A glycine, the one residue without a side chain, sat in a helix of the binding site, with valine, aspartate and asparagine close by. The target was a DUF3788 domain-containing protein from Lachnospiraceae, and the binder was a nanobody. Every structure, gain, loss and neutral effect described here was estimated by computation, not measured.

Target sequence: MYERLINKNEMPTIEEFLVHIGKGKELFDSIDAFLINEINSSKMIKFDAHSRCWKMSYHIKRKYICDIITEKDAFTIVTRLSEESIRNVYDGLLPYAKECIDNSPFRHRGWIEYRVLSALHLEDIKTMLQIRAND

Starting nanobody: EVQLLESGGGLVQPGGSLRLSCAASGFTISSYVMSWVRQAPGKGPEWVSGIIAATDRTYYAASVKGRFTISRDNSKNTLYLQMNSLRAEDTAVYYCARYPFSSSSFPKAPRGQGTLVTVSS

Computed backbone of the complex, before any changes:
């Protein structure tokens, strides 16, 4: 399991999220800017009872776009696509993204967990987030 | 006002080719996900192909992969669908649409009036 912010009684500030991400900060800033500026989403910090961790949640009004869960030197993006959208995008994704989709615990309900560790991971997740925003 | 206008449909024999065009106005297509969706008589809509704004990468339904090519000309604000090796089952009204990467999203998407393609002997 990744090192996540799990104390529900201690809501982290945005600064505490950024310190925890550490070396992943530049990658996070790229995705955050994309979500805010190109997707036009808004964000808020929430504690998720199911995963029992703090996350940054992104929405367009009431439409869920994704969550970002901060981890030591990394972060995981959680989003949801319809089965048809996954089928239509899948063959054009890099092997890493295909593996993330295939290994997502709730893949059968359209949920995708995508850990960002490298700049090479950014393009495929941005593609899937654009699809999510328009589904 | 967002407007999309499809053209280039017509009657063609099996094995033939057509090129569909979609002139867009009221927005810049290079900034958006753009798609082709088709609807055969008496059937529901079927997503055919899409192009992703951020990457210009293209995606195709399995039924058309290898035969159809989506492209766009940003200077003309126009989306294209080159259709080769046409088959009777390609007969449909073809719509260009902003956003949908699935048939289920199509009814809510900004789209044109469509252009009819008939593949018949």
């Amino acid at each position: 399991m990744y090192e996540r912010l799990i104390n529900k009684n201690e809501m982290p500030t945005i600064e505490e999220f950024l310190v925890h991400i550490g070396k992943g900060k530049e990658l996070f800033d790229s995705i955050d800017a994309f979500l805010i500026n190109e997707i036009n989403s808004s964000k808020m910090i929430k504690f998720d009872a199911h995963s029992r961790c703090w996350k940054m949640s992104y929405h367009i009004k009431r439409k869920y776009i994704c969550d970002i869960i901060t981890e030591k030197d990394a972060f995981t993006i959680v989003t949801r696509l319809s089965e048809e959208s996954i089928r239509n995008v899948y063959d054009g994704l890099l092997p890493y993204a295909k593996e993330c989709i295939d290994n997502s615990p709730f893949r059968h309900r359209g949920w995708i967990e995508y850990r960002v560790l490298s700049a090479l991971h950014l393009e495929d997740i941005k593609t899937m987030l654009q699809i999510r925003a328009n589904d | 006002e967002v407007q999309l206008l499809e053209s280039g449909g017509g009657l063609v024999q099996p094995g033939g080719s057509l090129r569909l065009s979609c002139a867009a106005s009221g927005f810049t297509i290079s900034s958006y996900v753009m798609s082709w969706v088709r609807q055969a008589p008496g059937k529901g809509p079927e997503w055919v192909s899409g192009i992703i704004a951020a990457t210009d990468r293209t995606y195709y339904a399995a039924s058309v992969k290898g035969r159809f090519t989506i492209s766009r000309d940003n200077s003309k604000n126009t989306l294209y669908l080159q259709m080769n090796s046409l088959r009777a089952e390609d007969t449909a009204v073809y719509y260009c649409a902003r956003y949908p990467f699935s048939s289920s999203s199509f009814p809510k998407a900004p789209r044109g009036q469509g252009t009819l393609v008939t593949v018949s002997s």

Numbering ran sequentially along each chain, without an antibody scheme. Each mutant was made from and compared with the template, meaning the best design so far.

The first mutant combined V33I in CDR1 with A54G in CDR2, and the modelled interface deteriorated. The binder's Val33 had grazed target Gln130 and Asn134, while its Ala54 had just reached Gln130. The mutant could not be placed reliably on the target, and such light contacts did not reveal which substitution was responsible.

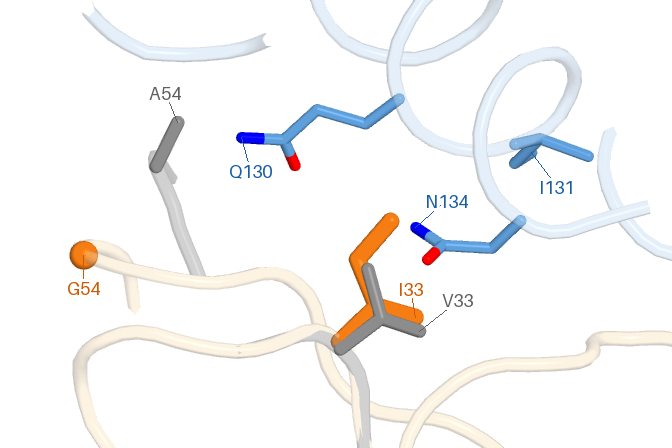
V33I and A54G are overlaid on the template's pose near target Gln130, Ile131 and Asn134, with old side chains gray, new ones orange and target residues blue. Only one of the repeated predictions is pictured each time, with dashes for its possible hydrogen bonds; the description keeps to bonds found in a majority of the models.

Y99G, in CDR3, was predicted to weaken binding. The tyrosine had rested against target Asn134. Glycine removed that packing surface and may also have made the loop more flexible.

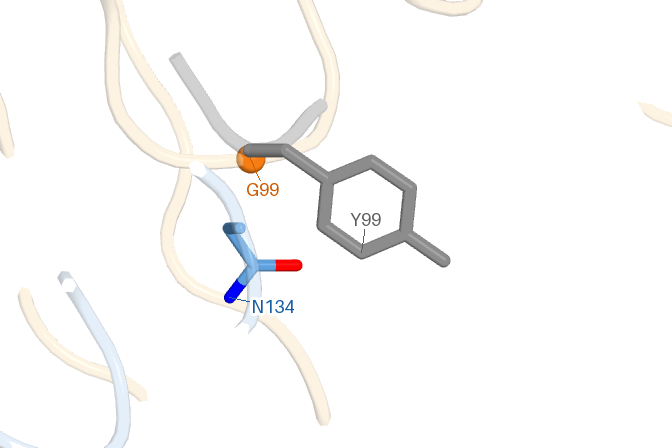
Y99G is overlaid on the template's pose beside target Asn134.

At the same position, Y99E was expected to hurt. A flexible, charged side chain replaced the aromatic ring beside target Asn134, and no dependable binding geometry emerged. Together with the glycine result, this suggested that the ring was useful there.

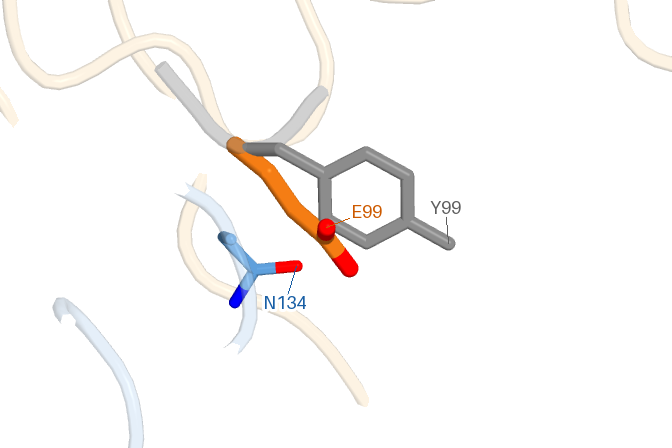
Y99E is shown on the template's pose with target Asn134.

With A54V and T55V in CDR2, predicted binding was weaker. The binder's Ala54 had lain at the edge of target Gln130, and its Thr55 against Glu123. Two valines may have suited these polar neighbors poorly, although their effects were not separated.

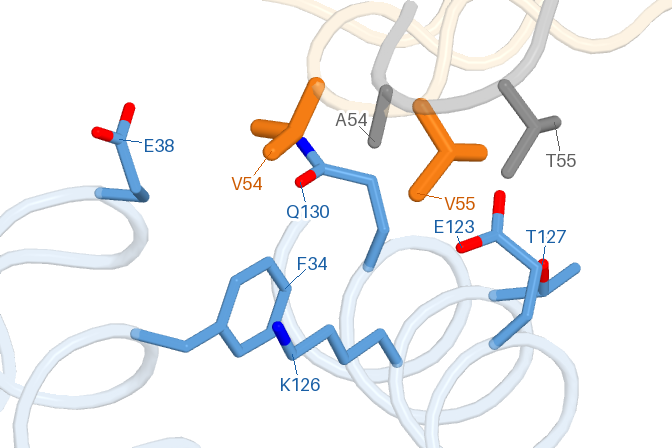
A54V and T55V appear with target residues including Glu123, Lys126, Thr127 and Gln130.

Pairing V33K in CDR1 with S103E in CDR3 was predicted to be harmful. The binder's Ser103 had hydrogen-bonded to target Glu84 through both backbone and side chain. A glutamate there would face a like charge, though the long lysine at binder position 33 could also have contributed.

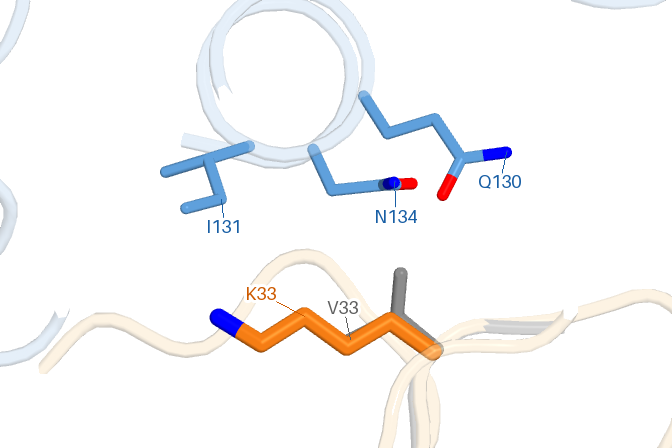
V33K is overlaid on the template's pose near target Gln130, Ile131 and Asn134.

R57N, in CDR2, gave weaker predicted binding. The arginine had formed a salt bridge with target Asp124 and a hydrogen bond to the backbone of Gly92, the site's helical glycine. Asparagine lacked the charge for the first interaction and probably the reach for the second.

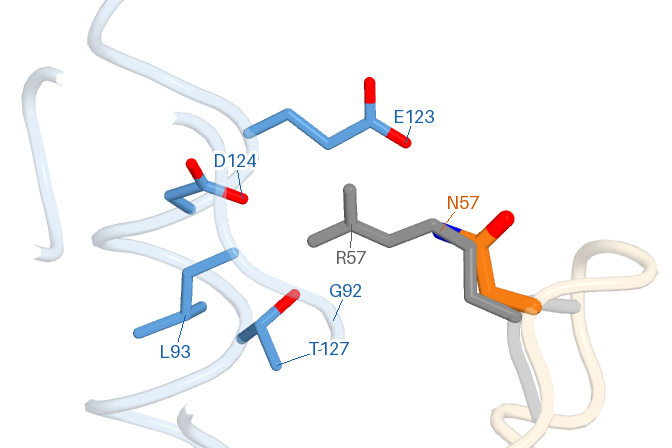
R57N is shown on the template's pose near target Gly92, Glu123 and Asp124.

The next mutant joined Y59L in CDR2 to Y99E in CDR3, and the modelled interface improved greatly. The binder's Tyr59 had contacted target Val89 and Gly92; leucine kept both and added Asp91. Its Glu99 lay against target Gln130 and Asn134, hydrogen-bonding to the latter, and its unchanged Ile52 now reached Gly92.

Because Y99E alone had been unfavorable, leucine was the likely source of the gain. A glycine leaves the backbone of a helix exposed, and a smaller aliphatic side chain may have let CDR2 settle against it more closely than tyrosine allowed. This mutant became the template, with both substitutions carried forward.

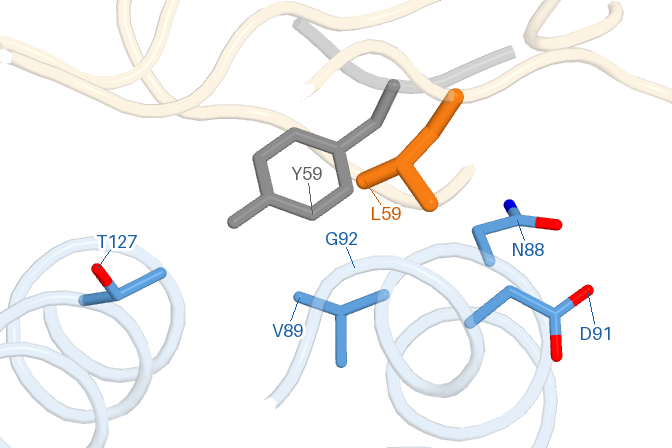
Y59L appears with target Asn88, Val89, Asp91, Gly92 and Thr127.

R98H and S103R, both in CDR3, were predicted to weaken binding sharply. The binder's Arg98 had only brushed target Asn134, whereas its Ser103 had made hydrogen bonds to Glu84. Arginine might seem a natural partner for that acid, but it may have been too large for the serine's place. A change in loop shape from R98H was also possible.

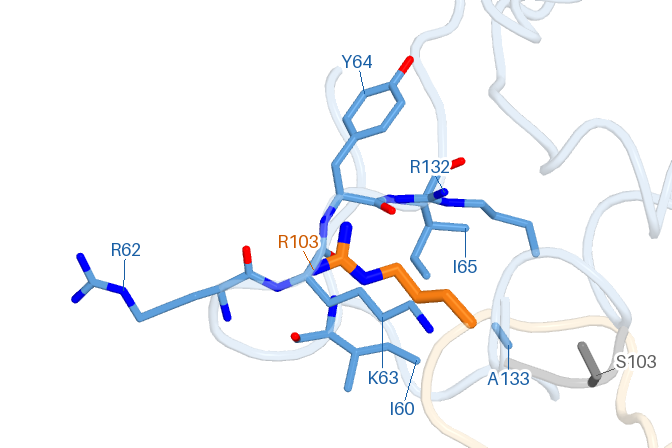
S103R is overlaid on the template's pose with target residues including Arg62, Lys63 and Arg132.

V33I, now on its own, was expected to hurt badly. In this template the valine fitted against target Thr127 and Gln130, and its backbone hydrogen-bonded to Gln130. One extra carbon left the complex without a convincing model, suggesting little spare room.

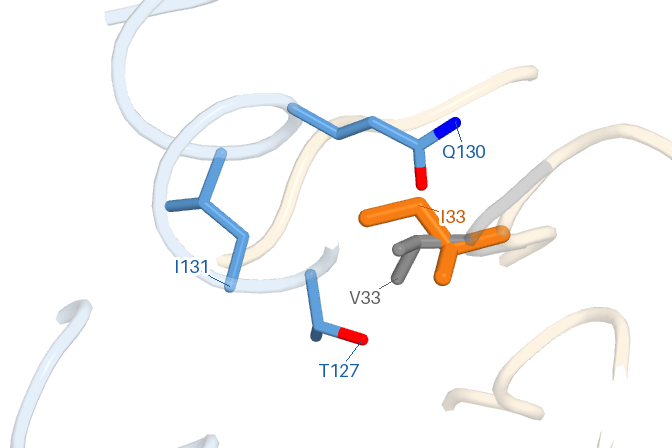
V33I is shown with target Thr127, Gln130 and Ile131.

Under L59R, the modelled interface deteriorated severely. Leucine had covered target Val89, Asp91 and Gly92. Although arginine could in principle pair with the aspartate, this patch appeared to prefer compact nonpolar packing to either a long charged chain or a tyrosine ring.

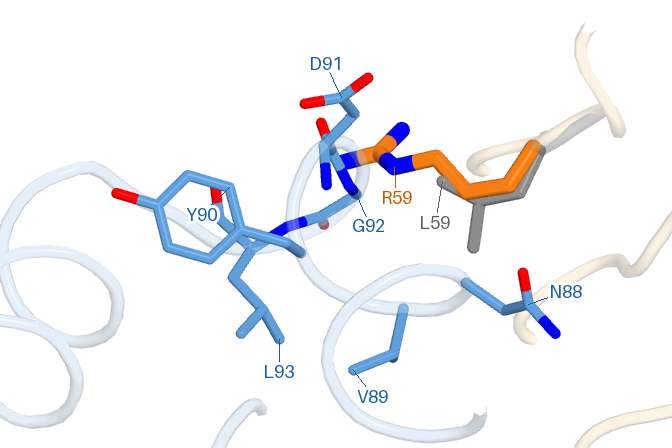
L59R is placed on the template's pose near target Val89, Asp91 and Gly92.

E99G made predicted binding much weaker. The glutamate had touched target Gln130 and Asn134 and hydrogen-bonded to Asn134. Glycine had now fared poorly here in two backgrounds, consistent with a need for a side chain that reached the target helix.

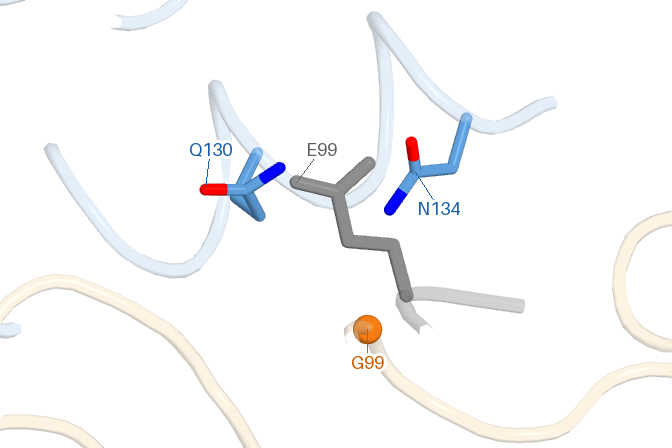
E99G appears beside target Gln130 and Asn134.

R57W in CDR2 together with S102V in CDR3 was predicted to be very harmful. The binder's Arg57 had formed salt bridges with both target Glu123 and Asp124 while bonding to the Gly92 backbone, and its Ser102 had leaned on Glu84. Tryptophan could not replace the charge pairing, a plausible cause given R57N, but the valine's share remained unknown.

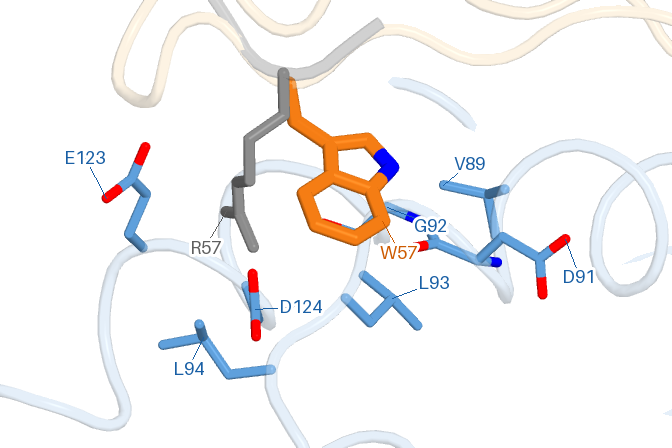
R57W is overlaid on the template's pose near target Gly92, Glu123 and Asp124.

E99Y restored the starting residue in CDR3 and was predicted to strengthen binding greatly. Tyrosine kept the contacts with target Gln130 and Asn134 but gave up the hydrogen bond. Elsewhere, the binder's Lys108 gained a hydrogen bond to the backbone of target Asp135, while coming close to the like charge of target Lys63. A broad ring probably covered the two amides better than glutamate, without the cost of stripping water from a charge. This mutant became the template, retaining Leu59.

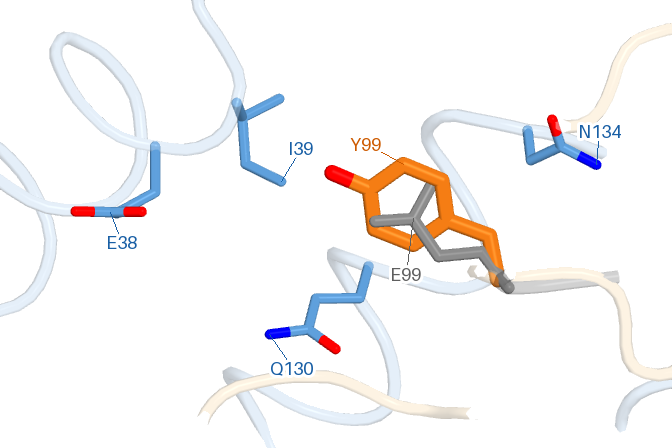
E99Y is shown with target Glu38, Ile39, Gln130 and Asn134.

With S31Q in CDR1 and S102R in CDR3, the modelled interface deteriorated markedly. The backbone of the binder's Ser31 had hydrogen-bonded to target Gln130, and its Ser102 had sat against Glu84. Since a backbone bond can survive a change of side chain, crowding by arginine seemed the likelier cause, though neither substitution was tested alone.

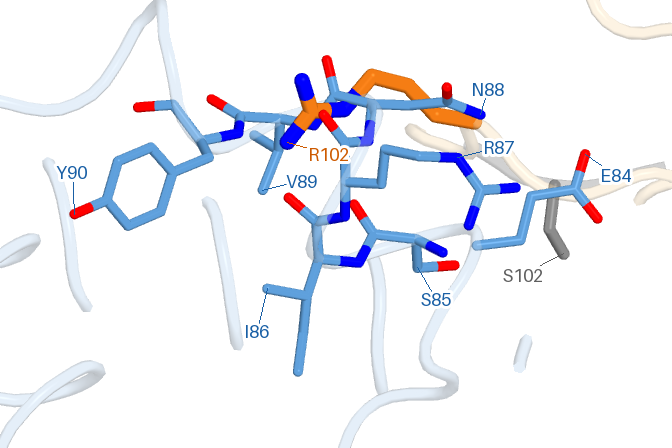
S102R is placed on the template's pose near target Glu84, Ser85, Arg87 and Asn88.

S31N was predicted to be harmless, leaving the design about level with the template. Asparagine kept the same backbone hydrogen bond to target Gln130, which probably explained the tolerance. The substitution was not carried forward.

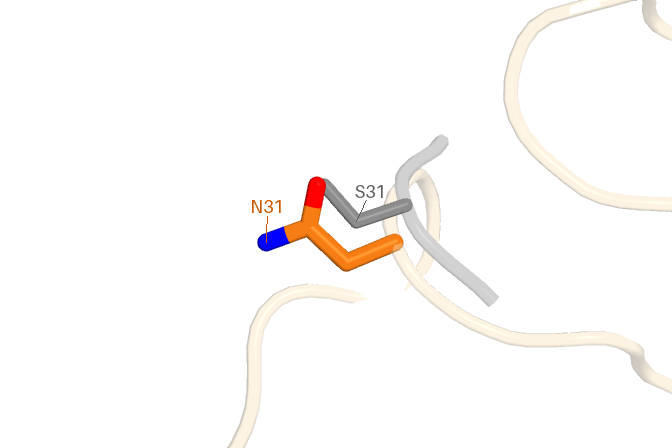
S31N is shown with no target residue close enough to be drawn.

The CDR3 pair S105R and F106H was expected to hurt a great deal. The binder's Ser105 had nestled against target Asp135 and bonded through its backbone to Asn134, while its Phe106 had no lasting target contact. Arginine may have disrupted that close approach, or histidine may have unsettled the loop itself.

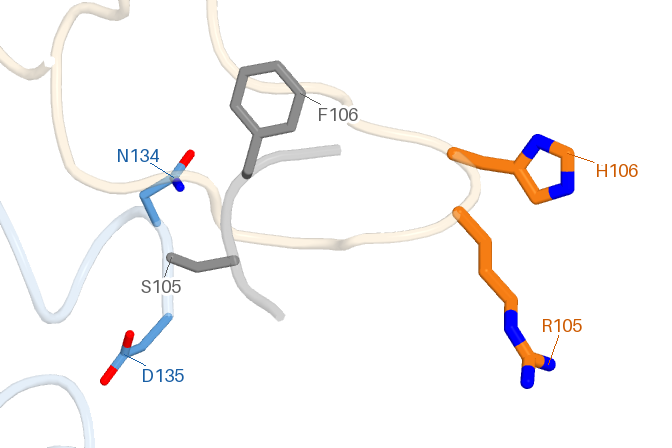
S105R and F106H are overlaid on the template's pose beside target Asn134 and Asp135.

F101T, also in CDR3, left predicted binding far weaker. Phenylalanine had spanned target Ser85, Asn88, Val89 and Ile131, with a hydrogen bond from its backbone to Asn88. Threonine was probably too small and polar to fill the space between these two helical stretches.

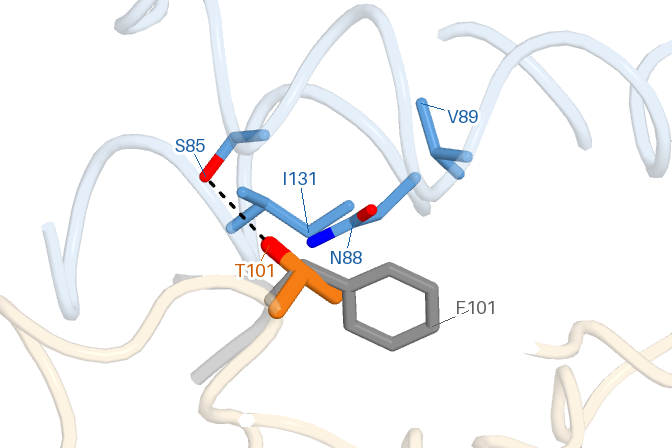
F101T appears with target Ser85, Asn88, Val89 and Ile131.

The best design overall was the template produced by E99Y. Its interface was modelled with confidence, and its predicted binding was far stronger than that of the start. The two differed only by Y59L, which isolated that substitution as the source of the net gain.

Final nanobody: EVQLLESGGGLVQPGGSLRLSCAASGFTISSYVMSWVRQAPGKGPEWVSGIIAATDRTLYAASVKGRFTISRDNSKNTLYLQMNSLRAEDTAVYYCARYPFSSSSFPKAPRGQGTLVTVSS

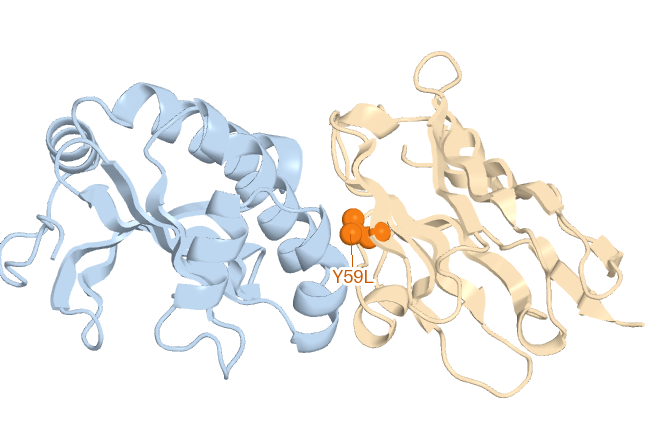
The final complex is shown with the target pale blue, the binder pale orange and the Y59L side chain as orange spheres.

For this target, the predictions favored a compact hydrophobic leucine at binder position 59, against target Val89, Asp91 and Gly92, and an arginine at 57 to link the Gly92 backbone with Asp124. In CDR3 they favored two aromatic residues: Phe101 between target Val89 and Ile131, and Tyr99 over target Gln130 and Asn134. Valine suited binder position 33, while position 31, which bonded through its backbone, accepted serine or asparagine.

The predictions disfavored extra bulk at binder position 33, tyrosine or arginine at 59, loss of the positive charge at 57, and removal of either ring at 99 or 101. They also leaned toward keeping the small serines at 102, 103 and 105, although that evidence came only from double mutants. Acidic target neighbors were not reason enough to add arginine, since every mutant that introduced one had much weaker predicted binding.